User: Which surface of this cupin domain-containing protein does my 70-residue minibinder cover?

Target: MRVVTLPRRRIEAFASSGVVMDFLPTVTGGRTGVRLARIDAGGTLGRHRAPTRQMFAVVEGTGVVSTTGYPDVVVGVGQAVLWEPGEDHETRAGTAMLVAVVELDGDLELGPEHVLGEVPGPS

Starting binder: MKDAFIRNFIYQMQHQDPEDARFNAKYGIKQLKEMGVSEEDFEKAMEEIKKVNPDNYKILREAYEEYKRQ

A model of the two together, with the target as the first chain:
Amino acid sequence: MRVVTLPRRRIEAFASSGVVMDFLPTVTGGRTGVRLARIDAGGTLGRHRAPTRQMFAVVEGTGVVSTTGYPDVVVGVGQAVLWEPGEDHETRAGTAMLVAVVELDGDLELGPEHVLGEVPGPS
Amino acid sequence: MKDAFIRNFIYQMQHQDPEDARFNAKYGIKQLKEMGVSEEDFEKAMEEIKKVNPDNYKILREAYEEYKRQ
């Protein structure tokens, strides 16, 4: 399990105004599934095993992620949790959350801006 | 390990909306103290937050004073 930051940029190109964009890592190769999870404040996305590599990108809100073998970690807007296949995890929403859930069997392109917020597990 | 959790806490508190910051302050104070983060290191973290987000710093300071009274 890793927690990474999502670069956030104000977009002024194309005469844009009032736009702030979070840049998720690019997914390359393989098959990719994308879902949106809405979790009410105090709600729980129950413990389960990641069937594939999974990116859990927080769009709104703040919650606590519990992954077996790791300390619990707070995640919020501008962050994503990366799980490898087989990792058991659950999420408890502190405030109401909106999360982009990306399941993939390809690769994630992680740059220097993504690794700055990394929270490694034990060992 | 404590260092990574302190950096994550600072980053979050600097960028969160106030409601999210209230949740994180209560949870983060307890978690960091249970991990053995010293008073000195916690005060330094709060100063880093204050430099970027003084409103969330006020939220955090109030939560910390409340935590200490318990």
């Amino acid at each position: 399990m890793r927690v990474v930051t999502l670069p956030r940029r104000r977009i002024e190109a194309f005469a844009s105004s009032g736009v702030v964009m979070d840049f998720l890592p690019t997914v390359t190769g393989g098959r990719t599934g994308v879902r949106l999870a809405r979790i009410d404040a105090g709600g729980t996305l129950g413990r389960h095993r990641a069937p594939t590599r999974q990116m859990f990108a927080v769009v709104e809100g703040t919650g606590v992620v519990s992954t077996t073998g790791y300390p619990d970690v707070v995640v919020g807007v501008g962050q994503a949790v990366l799980w490898e296949p087989g990792e058991d995890h659950e999420t408890r929403a502190g405030t109401a959350m909106l999360v982009a859930v990306v399941e993939l069997d390809g690769d994630l392109e992680l740059g220097p801006e993504h690794v700055l917020g990394e929270v490694p597990g034990p060992s | 390990m404590k260092d990574a959790f302190i950096r994550n806490f600072i980053y979050q508190m600097q960028h969160q909306d106030p409601e999210d910051a209230r949740f994180n302050a209560k949870y983060g104070i307890k978690q960091l103290k249970e991990m053995g983060v010293s008073e000195e290191d916690f005060e330094k973290a709060m100063e880093e937050i204050k430099k970027v987000n003084p409103d969330n710093y006020k939220i955090l300071r109030e939560a910390y004073e409340e935590y200490k009274r318990q």

Model: Two binder helices lie across valine-rich strands and their neighboring loops. All structures and substitution effects here are inferred from computation rather than measured.

User: In the binder, N8 hydrogen-bonds to target Q79 and the V74 backbone, E19 touches target T95, D20 bonds to target T62 and T95, and F23 covers target T62, V64 and G94. How would you classify the effect of N8->F, E19->L, D20->E and F23->I on binding?

Model: Predicted binding is greatly decreased. The mutant has no reliable placement, though lost hydrogen bonds are a plausible cause. The starting binder remains the working design.

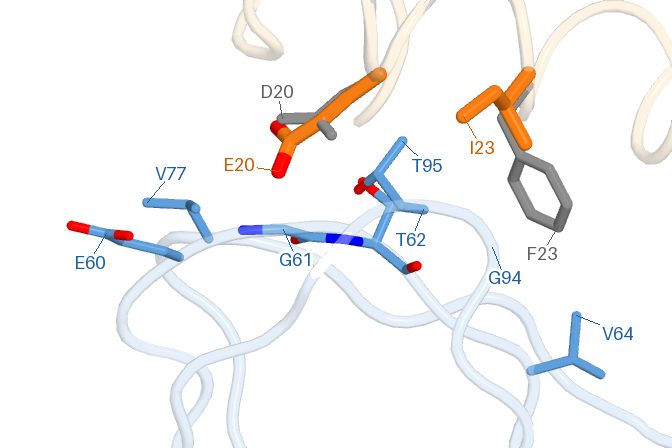
D20->E and F23->I near target T62, V64 and T95, with old side chains gray, new ones orange and target residues blue. In every panel, a dashed line is a polar contact in that particular model; the text counts only contacts that most of the models share.

User: Binder Q12 bonds to target V74 and Q79, N24 grazes target V74, and Y27 rests on target V64 and V74. Would Q12->H, N24->E and Y27->N, plus D20->L, make the complex more or less stable?

Model: Much less stable, by prediction. Again the binder cannot be placed confidently, so no single substitution can be blamed.

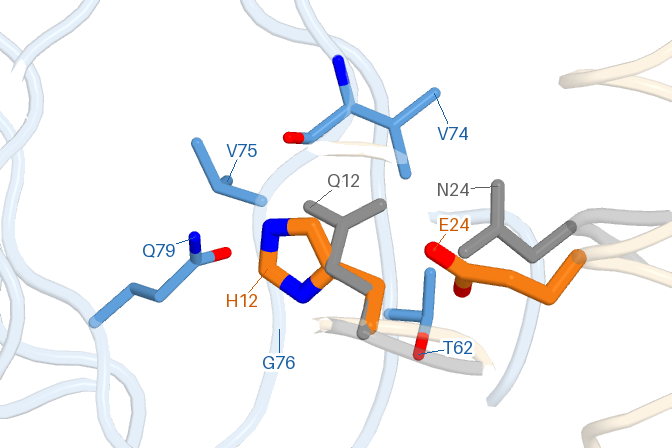
Q12->H and N24->E near target T62, V74 and Q79.

User: A4, in the binder's first helix, hardly reaches target E118, V119 and P120. Could A4->F weaken the interaction?

Model: Unlikely; it is predicted to strengthen it. The ring meets target V3, V73, L116, V119 and P120, probably filling a hydrophobic hollow that alanine leaves open. Binder R7 gains a bond to the target L116 backbone, while D20 loses its bond to target T62. This becomes the working design.

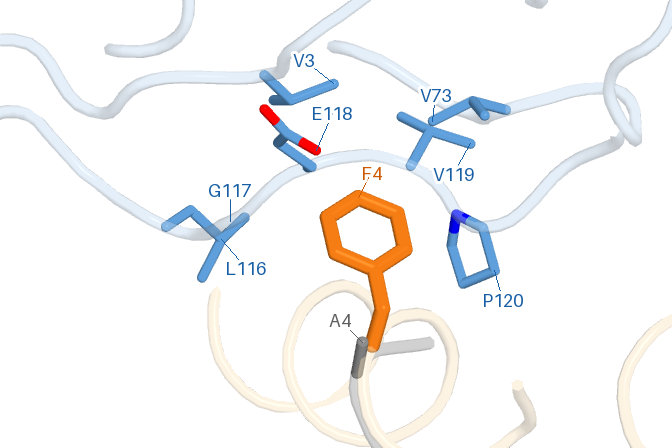
A4->F among target V3, V73, L116, V119 and P120.

User: Are Q12->L and E19->R likely to make the binder stickier? They replace the glutamine bonded to target V74 and Q79 and a glutamate now just brushing target T95.

Model: Yes, predicted stickier, and both carry forward. Binder L12 lies against target V74 and V75, suggesting that nonpolar burial repays the lost bonds. R19 scarcely touches target T95, but neither substitution is isolated.

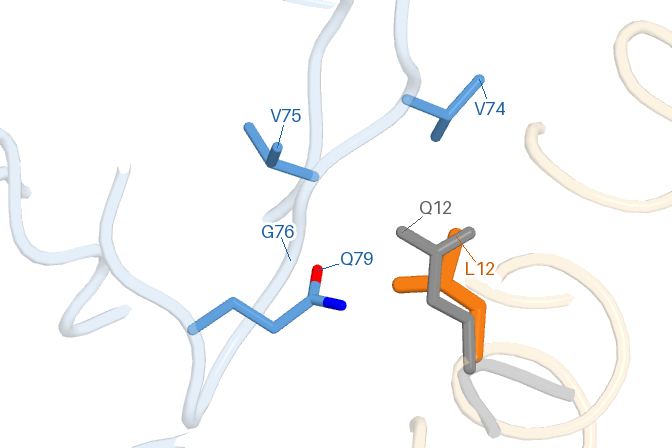
Q12->L beside target V74, V75 and Q79.

User: Any binding penalty from F5->V, Y11->R, R19->I and D20->E? Binder F5 contacts target P71, V73 and P120, Y11 meets target T5 and Q79, and D20 still bonds to target T95.

Model: Yes, a predicted penalty. Binder V5 has no stable contact, R11 shifts to target L116, and E20 bonds to the target G61 backbone instead. Losing two aromatic surfaces may contribute.

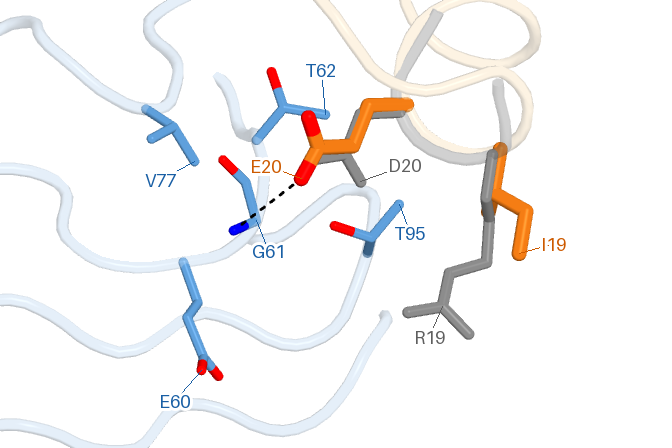
D20->E and R19->I near target G61, T62 and T95.

User: N24, in the binder's second helix, now hydrogen-bonds to target T62. Does N24->A leave binding increased, decreased or unchanged?

Model: Decreased, in the prediction. Alanine cannot make that bond, and binder D20 also loses its packing against target T62, which together probably explain the drop.

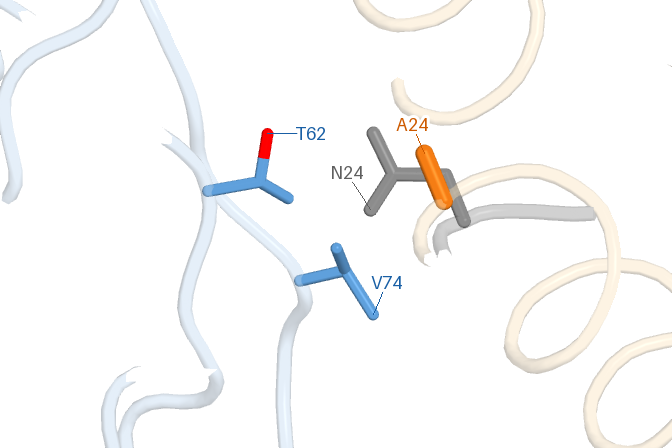
N24->A near target T62 and V74.

User: With F4->Y, F5->Q, Y11->N and D20->N, is the complex more or less stable? These alter the ring in the hollow, the rings on target P71 and Q79, and the aspartate at target T95.

Model: Less stable, as modelled. Binder Y4 loses target V3 and P120, Q5 bonds to the target D72 backbone, and N11 only skims target Q79. N20 keeps the bond to target T95, so reduced packing seems the likelier cause.

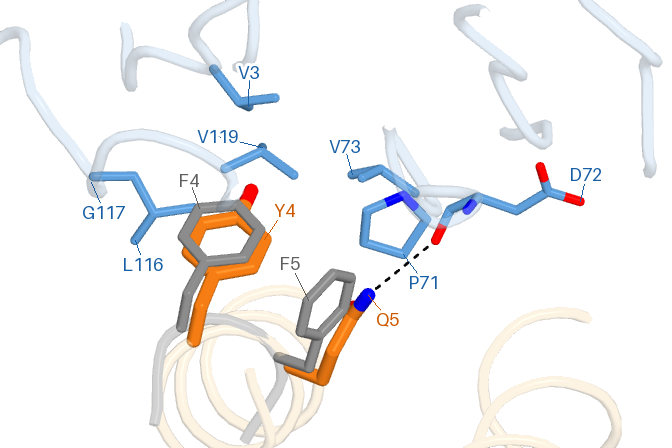
F4->Y and F5->Q near target P71, D72, V73 and L116.

User: Binder M1 rests on target P120, Q16 grazes target T62, and G28 has no regular partner. Could M1->S, Q16->S and G28->Q, together with N24->A, weaken the interaction?

Model: Unlikely; the prediction is stronger binding, making this the working design. Binder Q28 reaches target V74, Y27 bonds to target D72, and F23 adds target G63, although F5 leaves target V73. Since N24->A alone is unfavorable, the accompanying substitutions presumably compensate.

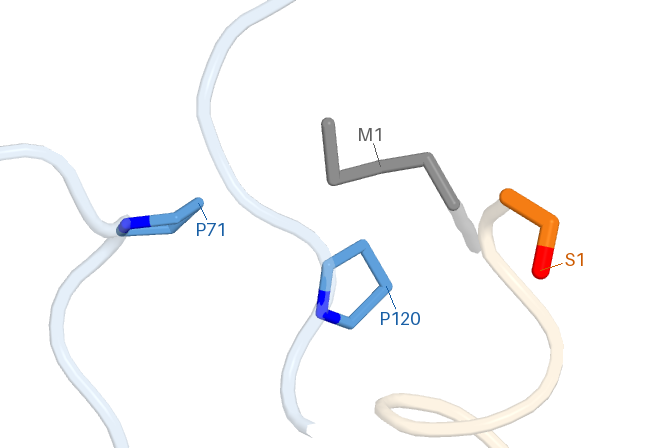
M1->S near target P71 and P120.

User: Is Y27->M likely to make the binder stickier? The tyrosine covers target V64 and V74 and bonds to target D72.

Model: No, it is expected to be less sticky. Methionine merely brushes target V74, apparently replacing neither the broad ring nor its hydroxyl.

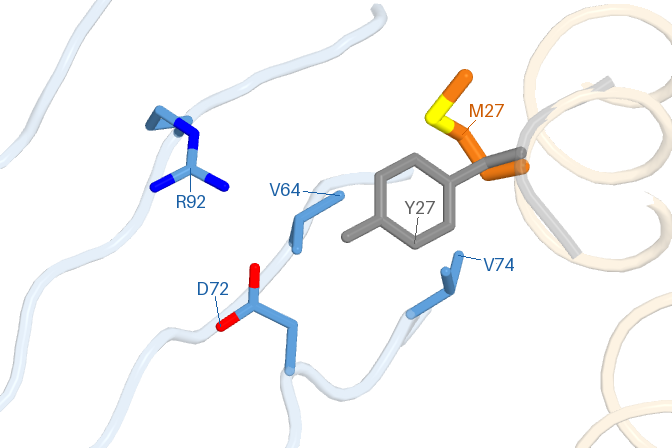
Y27->M near target V64, D72 and V74.

User: Any penalty from R7->F and F23->Q? Binder R7 bonds to the target L116 backbone, and F23 spans target T62, G63, V64 and G94.

Model: Yes, a computed penalty. Binder F7 cannot make that bond, Q23 contacts only target G94 and T95, and Y27 loses its bond to target D72. Either substitution could be responsible.

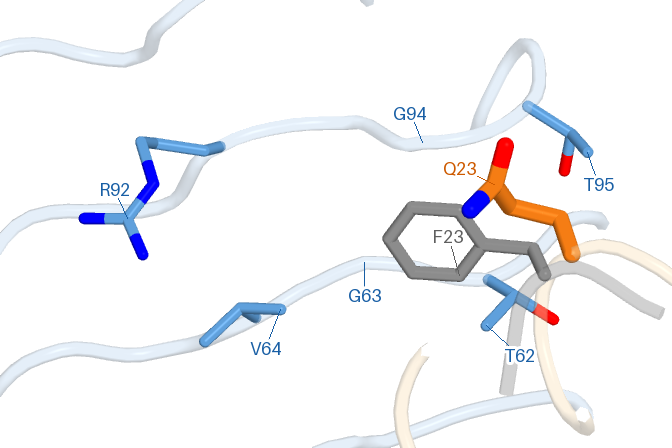
F23->Q near target T62, V64, G94 and T95.

User: How would you classify F23->Y alone, on that same patch?

Model: Predicted binding is essentially unchanged. Tyrosine still covers target T62, V64 and G94, suggesting that the ring matters and the hydroxyl adds little. The working design keeps F23.

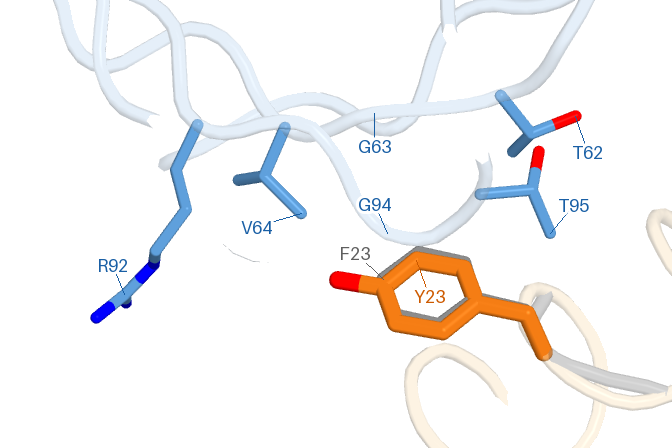
F23->Y near target T62, V64 and G94.

User: Binder R19 only grazes target T95. Would R19->M make the complex more or less stable?

Model: About equally stable, by prediction, so R19 stays. Methionine is just as peripheral, which probably explains the indifference.

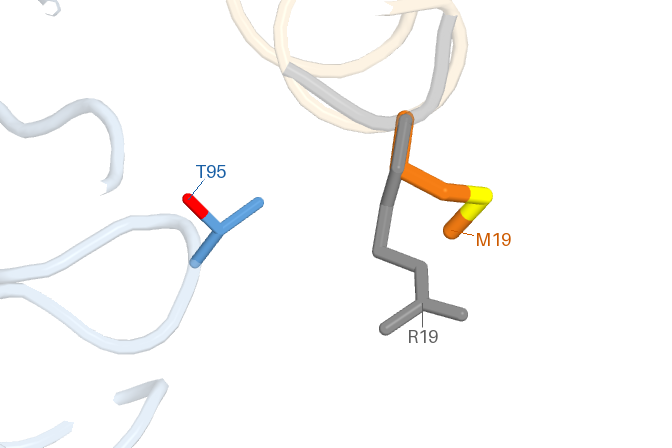
R19->M beside target T95.

User: Could S1->M, R7->K, N8->L and R19->E weaken the interaction? Binder S1 and R19 make marginal contact, while R7 bonds to target L116, and N8 to target V74 and Q79.

Model: Yes, they are predicted to weaken it. Binder M1 gains target P71 and P120, but K7 and L8 make only glancing contact. The missing hydrogen bonds likely outweigh that gain.

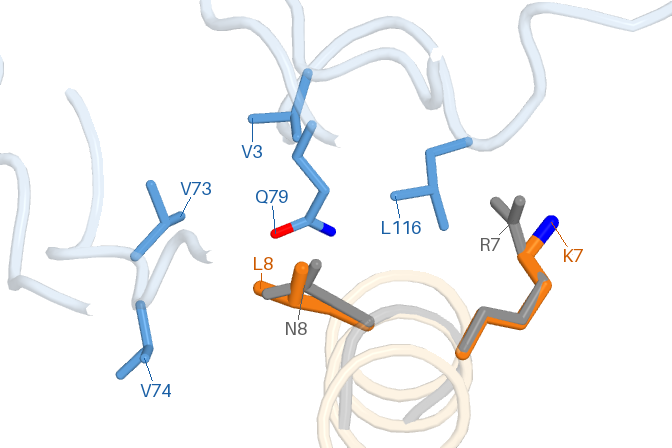
N8->L and R7->K near target V74, Q79 and L116.

User: Would F5->L, N8->F, L12->R and Y27->L make it stickier? Binder F5 sits on target P71 and P120, and the other three all engage target V74.

Model: No, far less sticky in the prediction. No dependable bound arrangement emerges. Removing hydrogen bonds while putting a charge beside valines could be the reason.

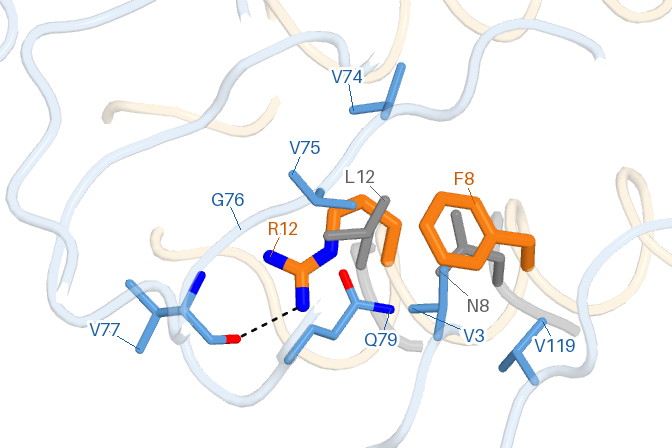
N8->F and L12->R near target V74, V75 and Q79.

User: Any penalty from F4->Y in the hollow and L12->M, where leucine meets target V74 and V75?

Model: Yes, a modelled penalty. Binder M12 adds target T62 and G76, but Y4 loses target V73, L116 and P120 in favor of G117 and E118. Its hydroxyl may suit the hollow poorly, though binder Y27 also loses its bond to target D72.

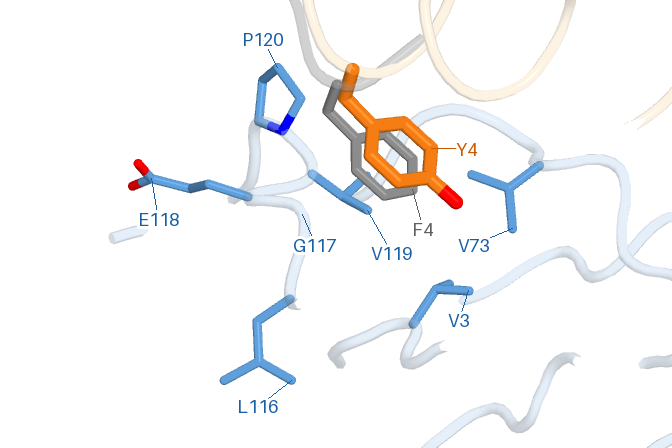
F4->Y near target V3, G117, E118 and V119.

User: Is binding increased, decreased or unchanged by F4->L and F5->I, replacing the rings in the hollow and on the target's prolines?

Model: Decreased, as computed. Binder L4 contacts the target loop from L116 to V119 but misses target V3 and V73, and I5 leaves the prolines. These smaller side chains seem to lack the reach.

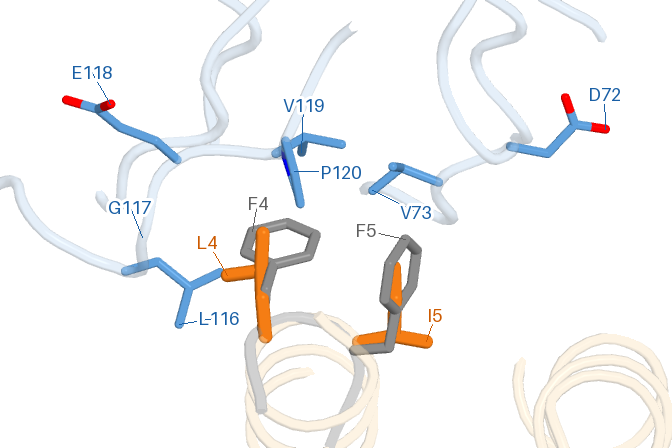
F4->L and F5->I near target V73, L116 and V119.

User: Would F4->V in the hollow, with D20->L at the bond to target T95, make the complex more or less stable?

Model: Far less stable, the prediction says. Binder V4 contacts only target G117, while L20 lies against target G61, T62 and T95 without bonding. Both helices probably lose an anchor.

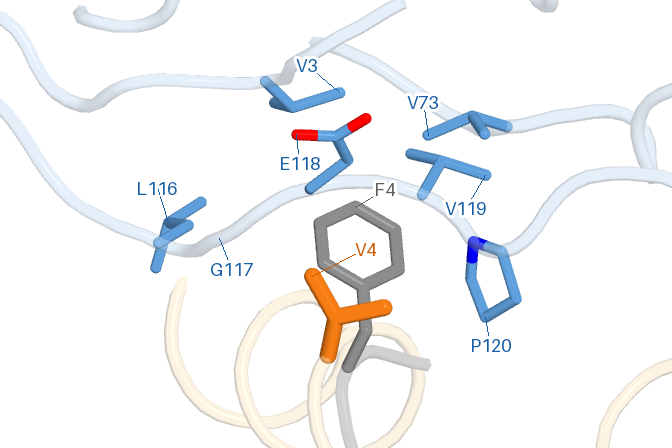
F4->V near target V3, V73 and G117.

User: Could F4->M, F5->I, R7->Y and N8->T weaken the interaction? The original residues fill the hollow, cover the prolines and bond to target L116, V74 and Q79.

Model: Yes, severe weakening is predicted. All four replacements only skim the target, so the first helix appears to lose both packing and hydrogen bonds.

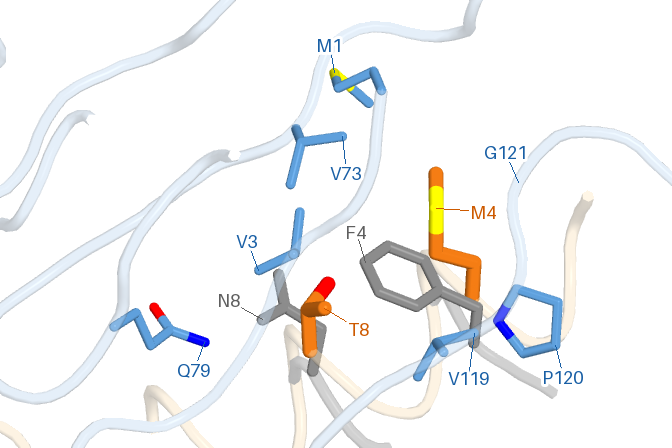
F4->M and N8->T near target V3, V73, Q79 and P120.

User: Which design comes out best overall?

Model: The one carrying M1->S, A4->F, Q12->L, Q16->S, E19->R, N24->A and G28->Q. Its interface is confidently modelled, and its predicted binding is far better than the starting binder's.

Sequence: SKDFFIRNFIYLMQHSDPRDARFAAKYQIKQLKEMGVSEEDFEKAMEEIKKVNPDNYKILREAYEEYKRQ

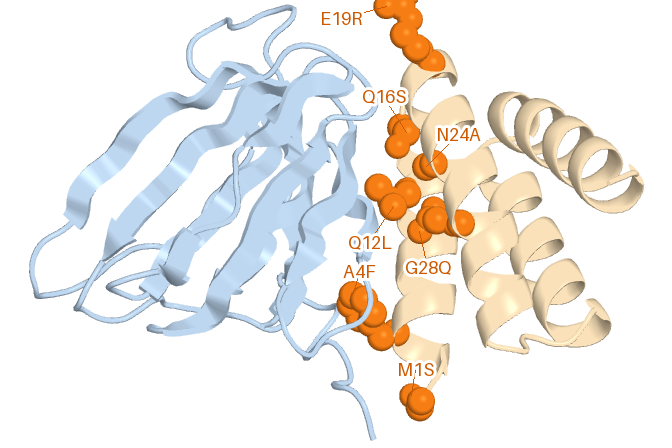
The whole final complex, with the target pale blue, the binder pale orange and side chains that differ from the start as orange spheres.

User: What does this target want from a binder?

Model: The predictions favor nonpolar packing bordered by hydrogen bonds. On the binder's first helix, the clearest case is F4, bridging target V3 and V73 to the loop around target V119. F5 on the prolines, Y11 on target T5 and Q79, and L12 on target V74 and V75 extend the packing, while R7 and N8 bond to the target backbone. Support for those five comes only from combined substitutions.

On the second helix, they favor D20 bonding to target T95, phenylalanine or tyrosine at 23, and Y27 covering target V64 and V74 while bonding to target D72. Binder Q28 and Q31 add contacts to target V74 and D72, respectively, and position 19 accepts arginine or methionine. Predicted binding falls in mutants that shrink the aromatic residues, put tyrosine at 4, or replace R7, N8 or D20, so those are the changes to avoid.